Engineer: The target is p2-like prophage tail protein X, with this sequence: MSVIYRTKQGDVLDAIVFKHYAGQTGALEQVLIANRGLAASGAVLPAGIAVTLPDLPKPKSKESVRLW

The starting antibody Fv, with its heavy (HC) and light (LC) chains each numbered sequentially, is: VH: QVQLLESGGKLVKPGGSLRLSCAASGFTFRYSDMIWIRQAPGKGLEWISYIDDDGGTTIYADSLMGRFTISRDNAKNSLYLQMNSLRTEDTAVYYCARIELEEPGIININNYFDHWGQGTLVTVSS VL: DIVMTQSPLSLPVTPGEPASISCRSSQSLQNNLGITFLEWYLQKPGQSPQLLIYLNSKRYSGVPDRFSGSGSGTDFTLKISRVEAEDAGVYYCMQTLQAPNTFGGGTKVEIK

Folding the sequences together gives this model.
């Protein structure tokens, strides 16, 4: 289920994404795809922006290490 | 029952100062973001200021030109707007409104103003 | 700032007939997932505004199903399928994509 996050003073997109997705690989790219124009805002986001955090499938890569 | 009650509106002269209050009850105030919106007589709604749940983030409409300060006291369930250097153009009904957070410290889907106070009238006139 | 433009400015309506209110934004309010950051509010005479529609199409709790929101991108519509006397007032759209959350200029619905 997609979640909408309103940014706070000093928020950095990487940190928002890491906290929400627990470091899932590829999450930042999917957030940027979902949020038109967000990449142009720079590393530190203005406060008060509605950022959509898409619901992502559980990563198969969590299991890729177990190939061994 | 959620209640928001603004107070402090009155007649002031241009250049004066005034502090508005918004008293909250019927919900957990610290689990909300708060907004001030104003409406000049016969005019539309204008979003003017925002404060997040812990007061760490405040945002102001550029039209205020740095003259207003939003603040909150979560221990007293109260929101404030300090208005300085008042101008006749600031004459309006001032509403407080809330954005309810679903859980403290989490991302909130609710980004709408679901409850508004009744408003308090500020008149700036010589 | 995102500019919101409403039309018409005034809309006289006979009770029981439909009403349609337009809102246009200066930039897209829709993201790549189809989520649209637009709300509709009603201010009845002498009252504070009240939320009707959020995310363009979702009715707030207690709002009658005669109210519906539609549209996409920069062009949005609030429809009232059968206007009742209690629907009189000024309707505002508001964008929620970014602060400041700007309102349209309002549409006054009058019951004739």
């Amino acid at each position: 289920m997609s979640v909408i996050y309103r940014t706070k003073q000093g928020d950095v997109l990487d940190a928002i994404v890491f906290k929400h997705y627990a470091g899932q690989t590829g999450a930042l790219e999917q957030v940027l795809i979902a949020n038109r124009g967000l990449a142009a805002s720079g590393a530190v986001l203005p406060a008060g922006i509605a950022v959509t955090l898409p619901d992502l499938p559980k990563p198969k890569s969590k299991e890729s290490v177990r190939l061994w | 029952q959620v209640q928001l009650l603004e107070s402090g509106g009155k007649l002031v002269k241009p250049g004066g100062s005034l502090r508005l209050s918004c008293a909250a009850s019927g919900f957990t105030f610290r689990y909300s973001d708060m907004i001030w919106i104003r409406q000049a007589p016969g005019k539309g709604l204008e979003w003017i200021s925002y404060i997040d749940d812990d007061g760490g983030t405040t945002i102001y409409a550029d039209s205020l030109m740095g003259r207003f300060t939003i603040s909150r006291d979560n221990a007293k369930n109260s929101l404030y707007l300090q208005m300085n250097s008042l101008r006749t153009e600031d004459t309006a009904v001032y509403y407080c409104a809330r954005i309810e957070l679903e859980e403290p410290g989490i991302i909130n889907i609710n980004n709408y103003f679901d409850h508004w106070g009744q408003g308090t009238l500020v008149t700036v006139s010589s | 700032d995102i500019v919101m433009t409403q039309s018409p400015l005034s809309l006289p309506v006979t009770p029981g007939e439909p009403a349609s209110i337009s809102c246009r934004s200066s930039q897209s309010l829709q993201n790549n997932l189809g989520i649209t950051f637009l709300e509709w509010y009603l201010q009845k005479p002498g009252q504070s505004p009240q939320l009707l529609i959020y995310l363009n199409s979702k009715r707030y709790s207690g709002v009658p199903d005669r109210f519906s929101g539609s549209g996409s991108g920069t062009d949005f519509t609030l429809k009232i399928s059968r206007v009742e006397a209690e629907d009189a007032g000024v309707y505002y759209c508001m964008q929620t994509l970014q602060a400041p959350n700007t309102f349209g200029g309002g549409t006054k619905v009058e019951i004739k």

Analyst: Every structure and binding outcome here is computed, not measured.

Engineer: Is binding preserved in the first candidate, HC I59A?

Analyst: No, predicted binding falls sharply, so the starting design remains the reference. In CDR-H2, I59 rests against target A47. Alanine probably cannot reach that small nonpolar contact, though the candidate's placement is too uncertain to tell.

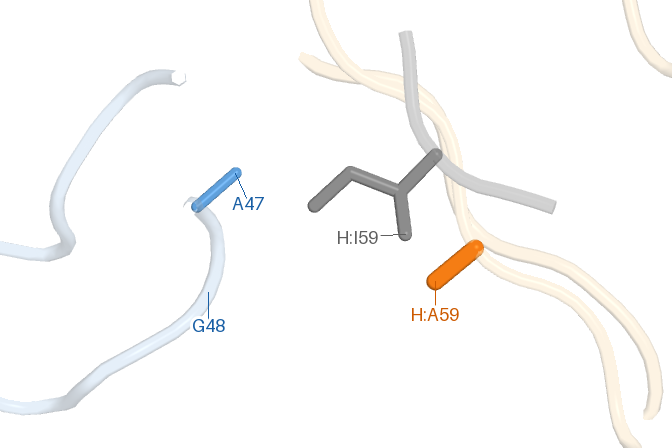
HC I59A near target A47 and G48, with the old side chain gray, the new one orange and the target blue, as in every close-up. Each close-up shows one of several predicted models, with close polar atoms joined by dashes; only those that persist from model to model count as bonds in the text.

Engineer: Does HC I109P sacrifice binding strength?

Analyst: No, predicted strength improves, and this becomes the reference. The CDR-H3 residue moves its contact from target V3 to I4. HC G105 gains a backbone-to-backbone hydrogen bond with target R6, and HC Y112 also bonds to R6. Proline restricts the backbone, which may hold the loop against this strand.

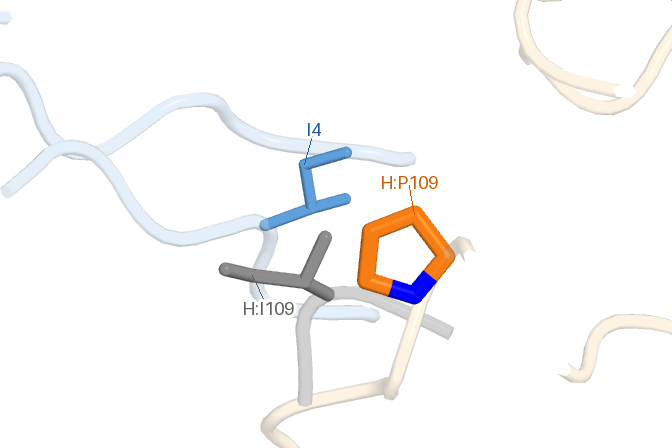
HC I109P beside target I4.

Engineer: Does HC G105S cost us anything?

Analyst: Yes, a lot of predicted binding, so we drop it. The backbone bond to target R6 disappears, along with three HC contacts: Y50 with R6, I106 with target V3, and I107's backbone bond to target I4. HC N111 now touches R6, but even a small side chain at 105 seems to disturb the loop.

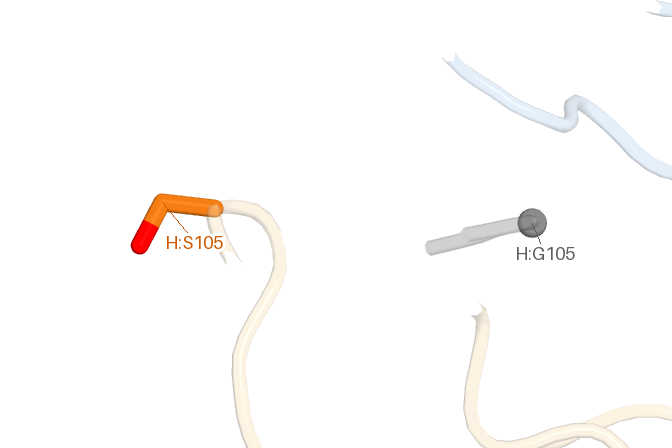
The site of HC G105S.

Engineer: Could you tell me whether HC I106D makes a weaker binder?

Analyst: Yes, far weaker in the prediction, and the reference stays. I106 lies against target V3, while the candidate has no reliable placement. A charged carboxylate is probably a poor partner for valine.

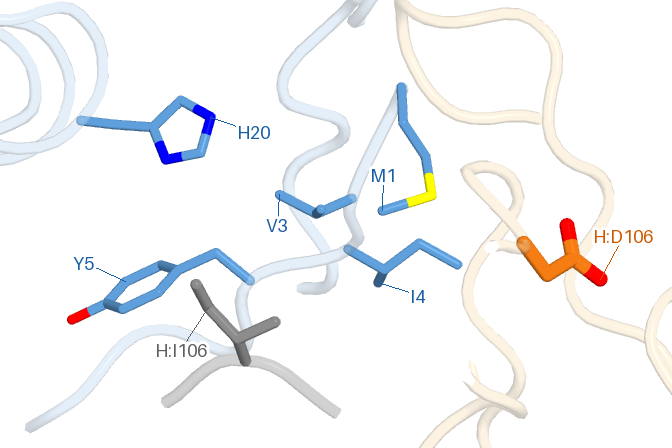
HC I106D overlaid on the reference pose, near target V3, I4 and Y5.

Engineer: If the reference acquires HC F113N, which way does binding move?

Analyst: Upward, by the prediction, and we carry it forward. Neither side chain at this CDR-H3 position holds a contact with the target. Elsewhere, LC I35 meets target T52 and LC L55 meets target I4, while HC Y112 loses its bond to target R6. The benefit looks indirect, perhaps from the loops settling differently.

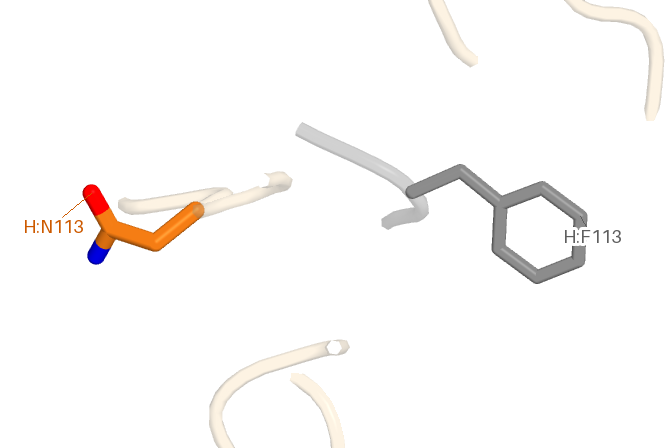
The site of HC F113N.

Engineer: Is binding preserved with LC N32I and LC T96D together?

Analyst: No, it is predicted to be much reduced, so neither stays. In CDR-L1, isoleucine keeps the backbone bond to target A34 but loses asparagine's bond to the target I33 backbone and its contact with target R36. In CDR-L3, D96 keeps a backbone bond to target R6 and adds a salt bridge. That bridge doesn't rescue the pair, and we can't assign blame to either swap.

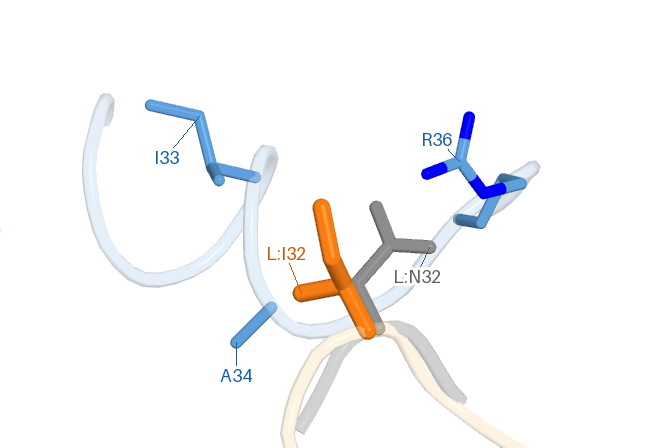
LC N32I beside target I33, A34 and R36.

Engineer: Does HC T57S sacrifice strength?

Analyst: Yes, predicted strength drops steeply, and we keep threonine. Serine still touches target K8 and bonds to the target Q9 backbone, but no longer nestles against Q9. LC T96 also loses its bond to target R6. Threonine's methyl group may supply a fit that the hydroxyl alone cannot.

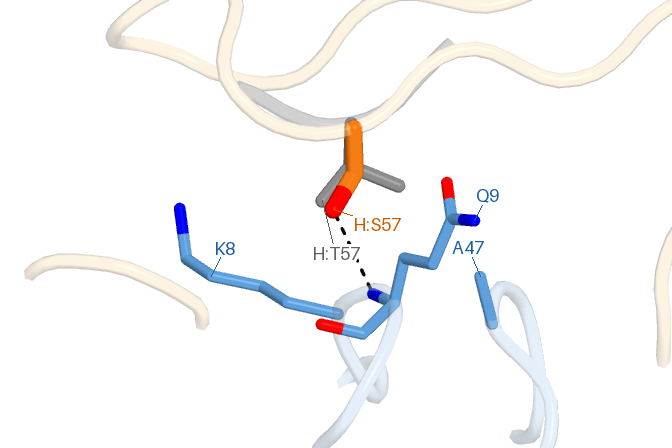
HC T57S beside target K8, Q9 and A47.

Engineer: Does HC G105D cost us anything?

Analyst: Yes, the predicted loss is large, and it is set aside. The pose shifts, and the backbone bond to target R6 goes, as do the same HC Y50, I106 and I107 contacts that serine disrupted. LC T96 gains a bond to R6, but aspartate forms no salt bridge with that arginine.

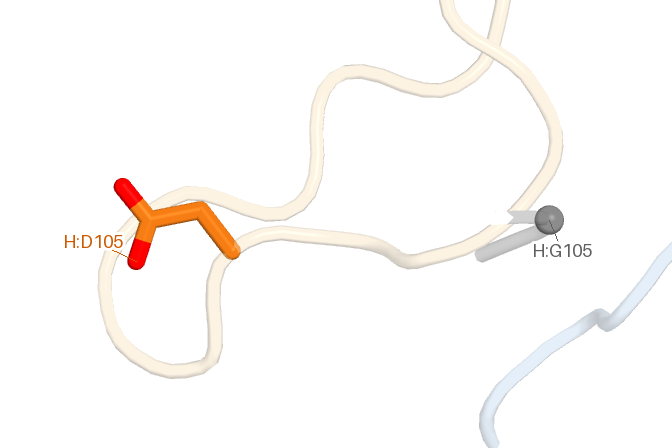
The site of HC G105D.

Engineer: Does pairing HC E103M with HC G105D make a weaker binder?

Analyst: Yes, a much weaker one as modelled, so the reference holds. E103 has no lasting target contact, G105 bonds to target R6, and the candidate can't be placed reliably. G105D is damaging alone, so this says little about methionine, except that it offers no rescue.

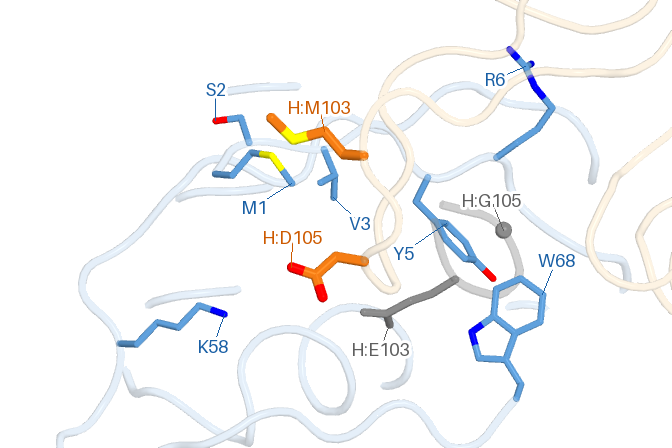
HC E103M and G105D overlaid on the reference pose, near target residues including V3, Y5 and R6.

Engineer: Which way would binding move with HC I106R?

Analyst: Downward, most likely, so we don't adopt it. Isoleucine touches target V3 and Y5 in this reference, whereas arginine keeps only V3. Its long stem may partly stand in for a nonpolar side chain, but seems to fit less well.

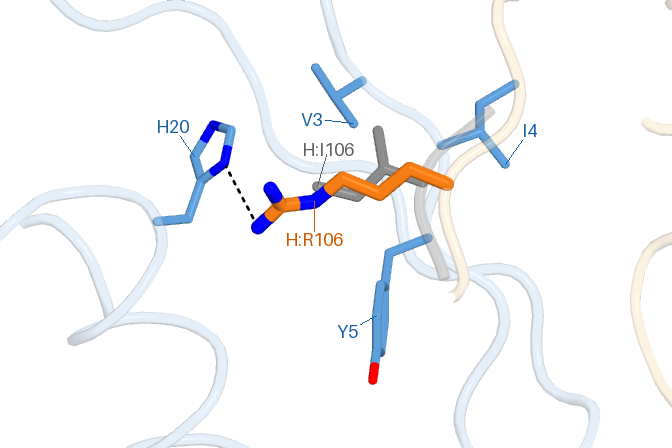
HC I106R near target V3, I4, Y5 and H20.

Engineer: Is binding preserved with HC T58K plus HC D114L?

Analyst: Preserved and improved, in the prediction, making this the reference. Neither position, 58 in CDR-H2 or 114 in CDR-H3, has a steady target contact before or after. The contacts don't explain the gain, and neither swap can take the credit alone.

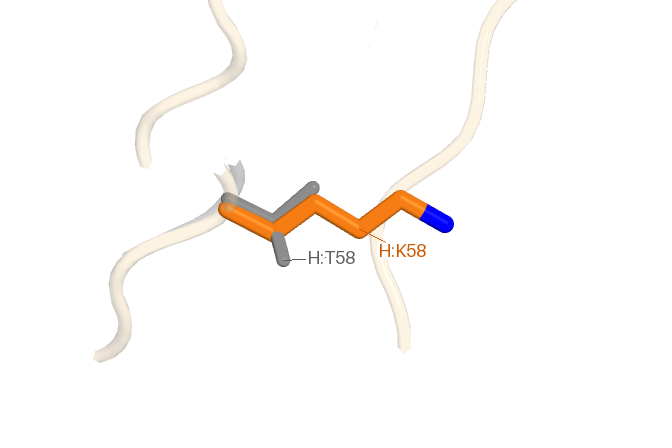
The site of HC T58K.

Engineer: Does HC R30K sacrifice strength?

Analyst: No, predicted strength is about the same, and the reference is unchanged. This CDR-H1 swap keeps the positive charge, and neither residue engages the target consistently.

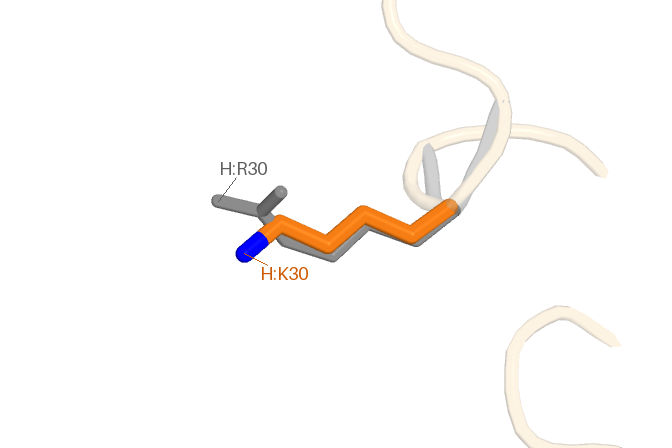
The site of HC R30K.

Engineer: Do HC Y50R and HC G105S together cost us anything?

Analyst: Yes, much of the predicted binding, so both are discarded. Y50 and G105 each contact target R6, and the candidate has no dependable pose. Arginine might repel R6, but G105S already does harm alone, so Y50R's share is unknown.

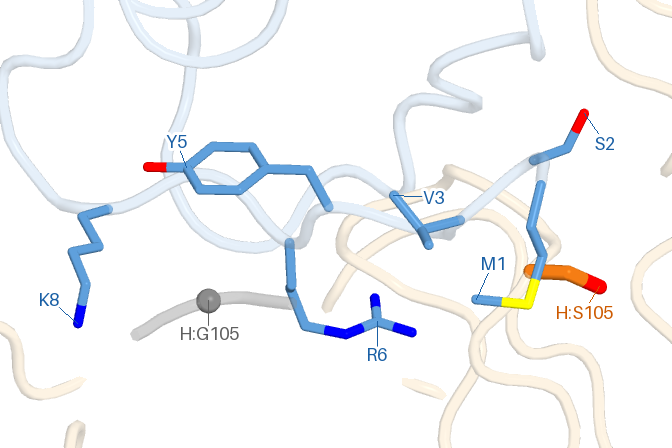
HC G105S overlaid on the reference pose, near target Y5, R6 and K8.

Engineer: Could you tell me whether LC Q98T weakens the binder?

Analyst: It is predicted to be roughly equivalent, so we stay with the reference. In CDR-L3, glutamine only grazes target R6, G48 and I49, while threonine sits against I49. That closer contact brings no evident benefit.

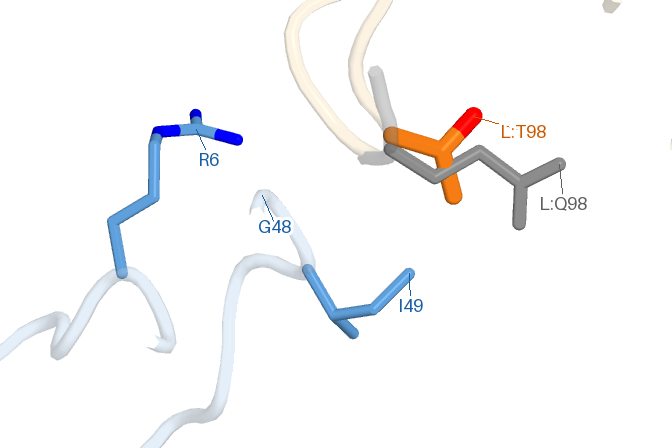
LC Q98T beside target R6, G48 and I49.

Engineer: If the reference acquires HC G105Q, where does binding go?

Analyst: Far downward, most likely, and glycine stays. It bonds to the target R6 backbone, whereas the glutamine candidate can't be positioned with confidence. With serine and aspartate also faring badly, the loop probably needs glycine's small size or backbone freedom.

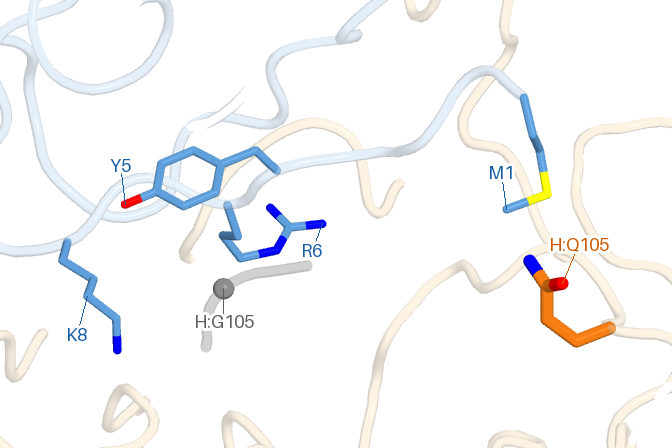
HC G105Q overlaid on the reference pose, near target Y5, R6 and K8.

Engineer: Is binding preserved with HC G56D and LC I35R?

Analyst: No, it falls heavily in the model, and neither is kept. HC position 56 only brushes target Q9 either way. LC I35 rests on target T52, while arginine bonds to target S2, T52 and the V3 backbone and touches I4. LC A99 stops nestling against target G48. The added bonds don't ensure a better design, though either swap could cause the decline.

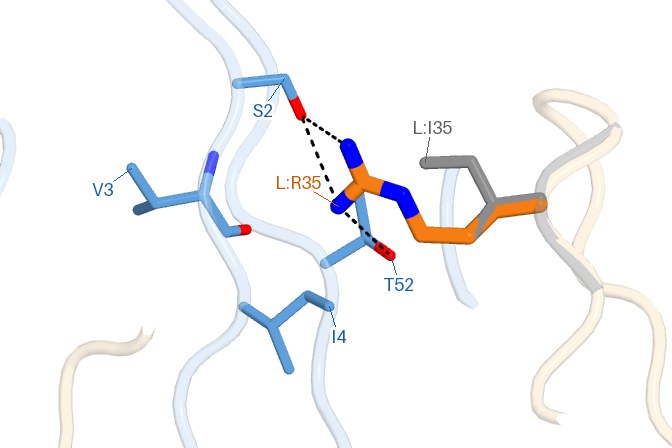
LC I35R beside target S2, V3, I4 and T52.

Engineer: Does HC P109N sacrifice strength?

Analyst: Yes, a great deal is predicted to go, so proline stays. It only skims target S2, V3 and I4, and asparagine holds no contact. HC Y50 and G105 lose target R6, and HC I106 loses V3, despite new contacts from HC Y112 to R6 and LC L33 to target P54. This suggests proline's main job is shaping the loop.

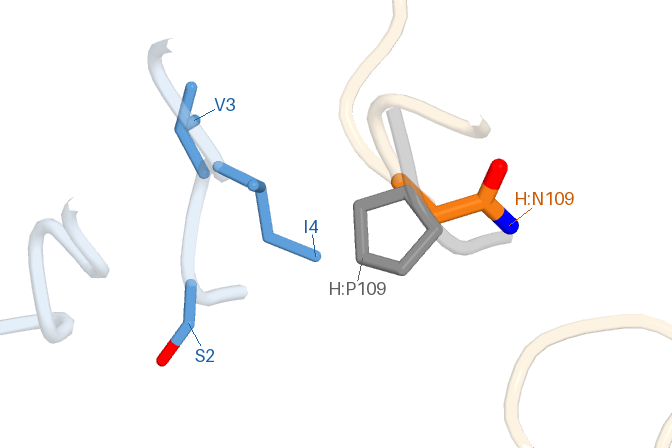
HC P109N near target S2, V3 and I4.

Engineer: Does HC I106R cost us anything on the current reference?

Analyst: Yes, and the predicted loss is large this time, so it isn't kept. Arginine holds neither of isoleucine's contacts, target V3 and Y5. HC Y50 loses target R6 and HC N108 loses target M1, while LC L33 gains target P54. Either charge seems ill suited to position 106.

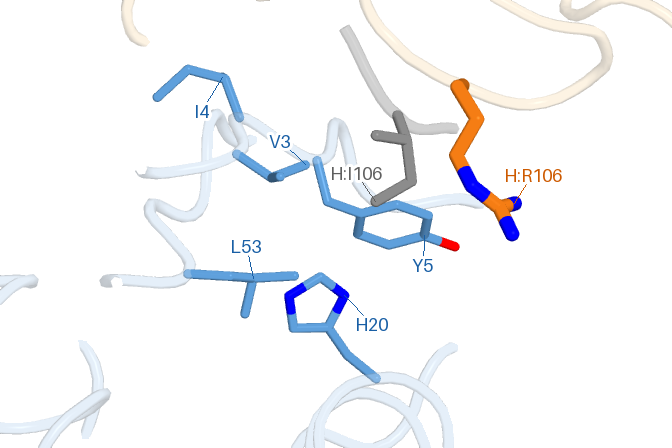
HC I106R near target V3, I4, Y5, H20 and L53.

Engineer: Which design comes out best overall?

Analyst: The one carrying HC T58K, I109P, F113N and D114L. It is predicted to bind far better than the start, with moderate confidence in its interface. Its sequence is: VH: QVQLLESGGKLVKPGGSLRLSCAASGFTFRYSDMIWIRQAPGKGLEWISYIDDDGGTKIYADSLMGRFTISRDNAKNSLYLQMNSLRTEDTAVYYCARIELEEPGIINPNNYNLHWGQGTLVTVSS VL: DIVMTQSPLSLPVTPGEPASISCRSSQSLQNNLGITFLEWYLQKPGQSPQLLIYLNSKRYSGVPDRFSGSGSGTDFTLKISRVEAEDAGVYYCMQTLQAPNTFGGGTKVEIK

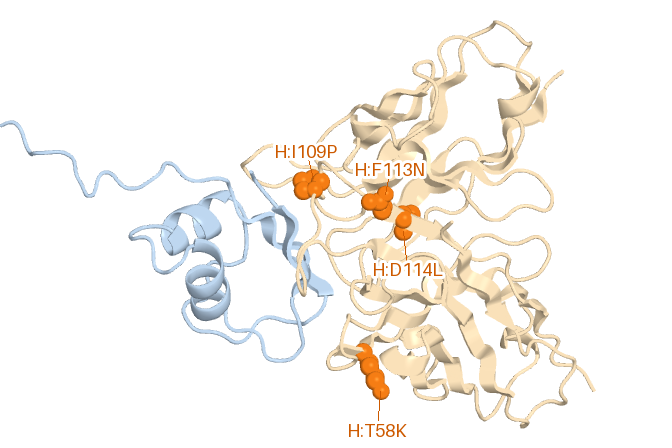
The final complex, with the target pale blue, the binder pale orange and the changed side chains as orange spheres.

Engineer: What does this target want from a binder?

Analyst: The predictions favor a CDR-H3 that pairs with the target's first strand, with backbone bonds from HC G105 to target R6 and HC I107 to target I4. That goes with glycine at 105, nonpolar isoleucine at 106 against target V3 and Y5, and proline at 109.

In CDR-H2, they favor threonine at 57 against target K8 and Q9, and isoleucine's reach at 59 toward target A47. The modelled interface also has HC Y50 on target R6 and salt bridges from HC D52 and D53 to target K8. LC N31, N32 and I35 engage target T52 and the I33 to R36 stretch, LC F37 covers target I4 and A50, and CDR-L3 makes backbone bonds to target R6, G48 and A50. None of these latter positions is tested alone.

The predictions argue against a side chain at HC 105, charge at HC 106, trimming HC 57 or 59, and assuming that extra polar bonds will help.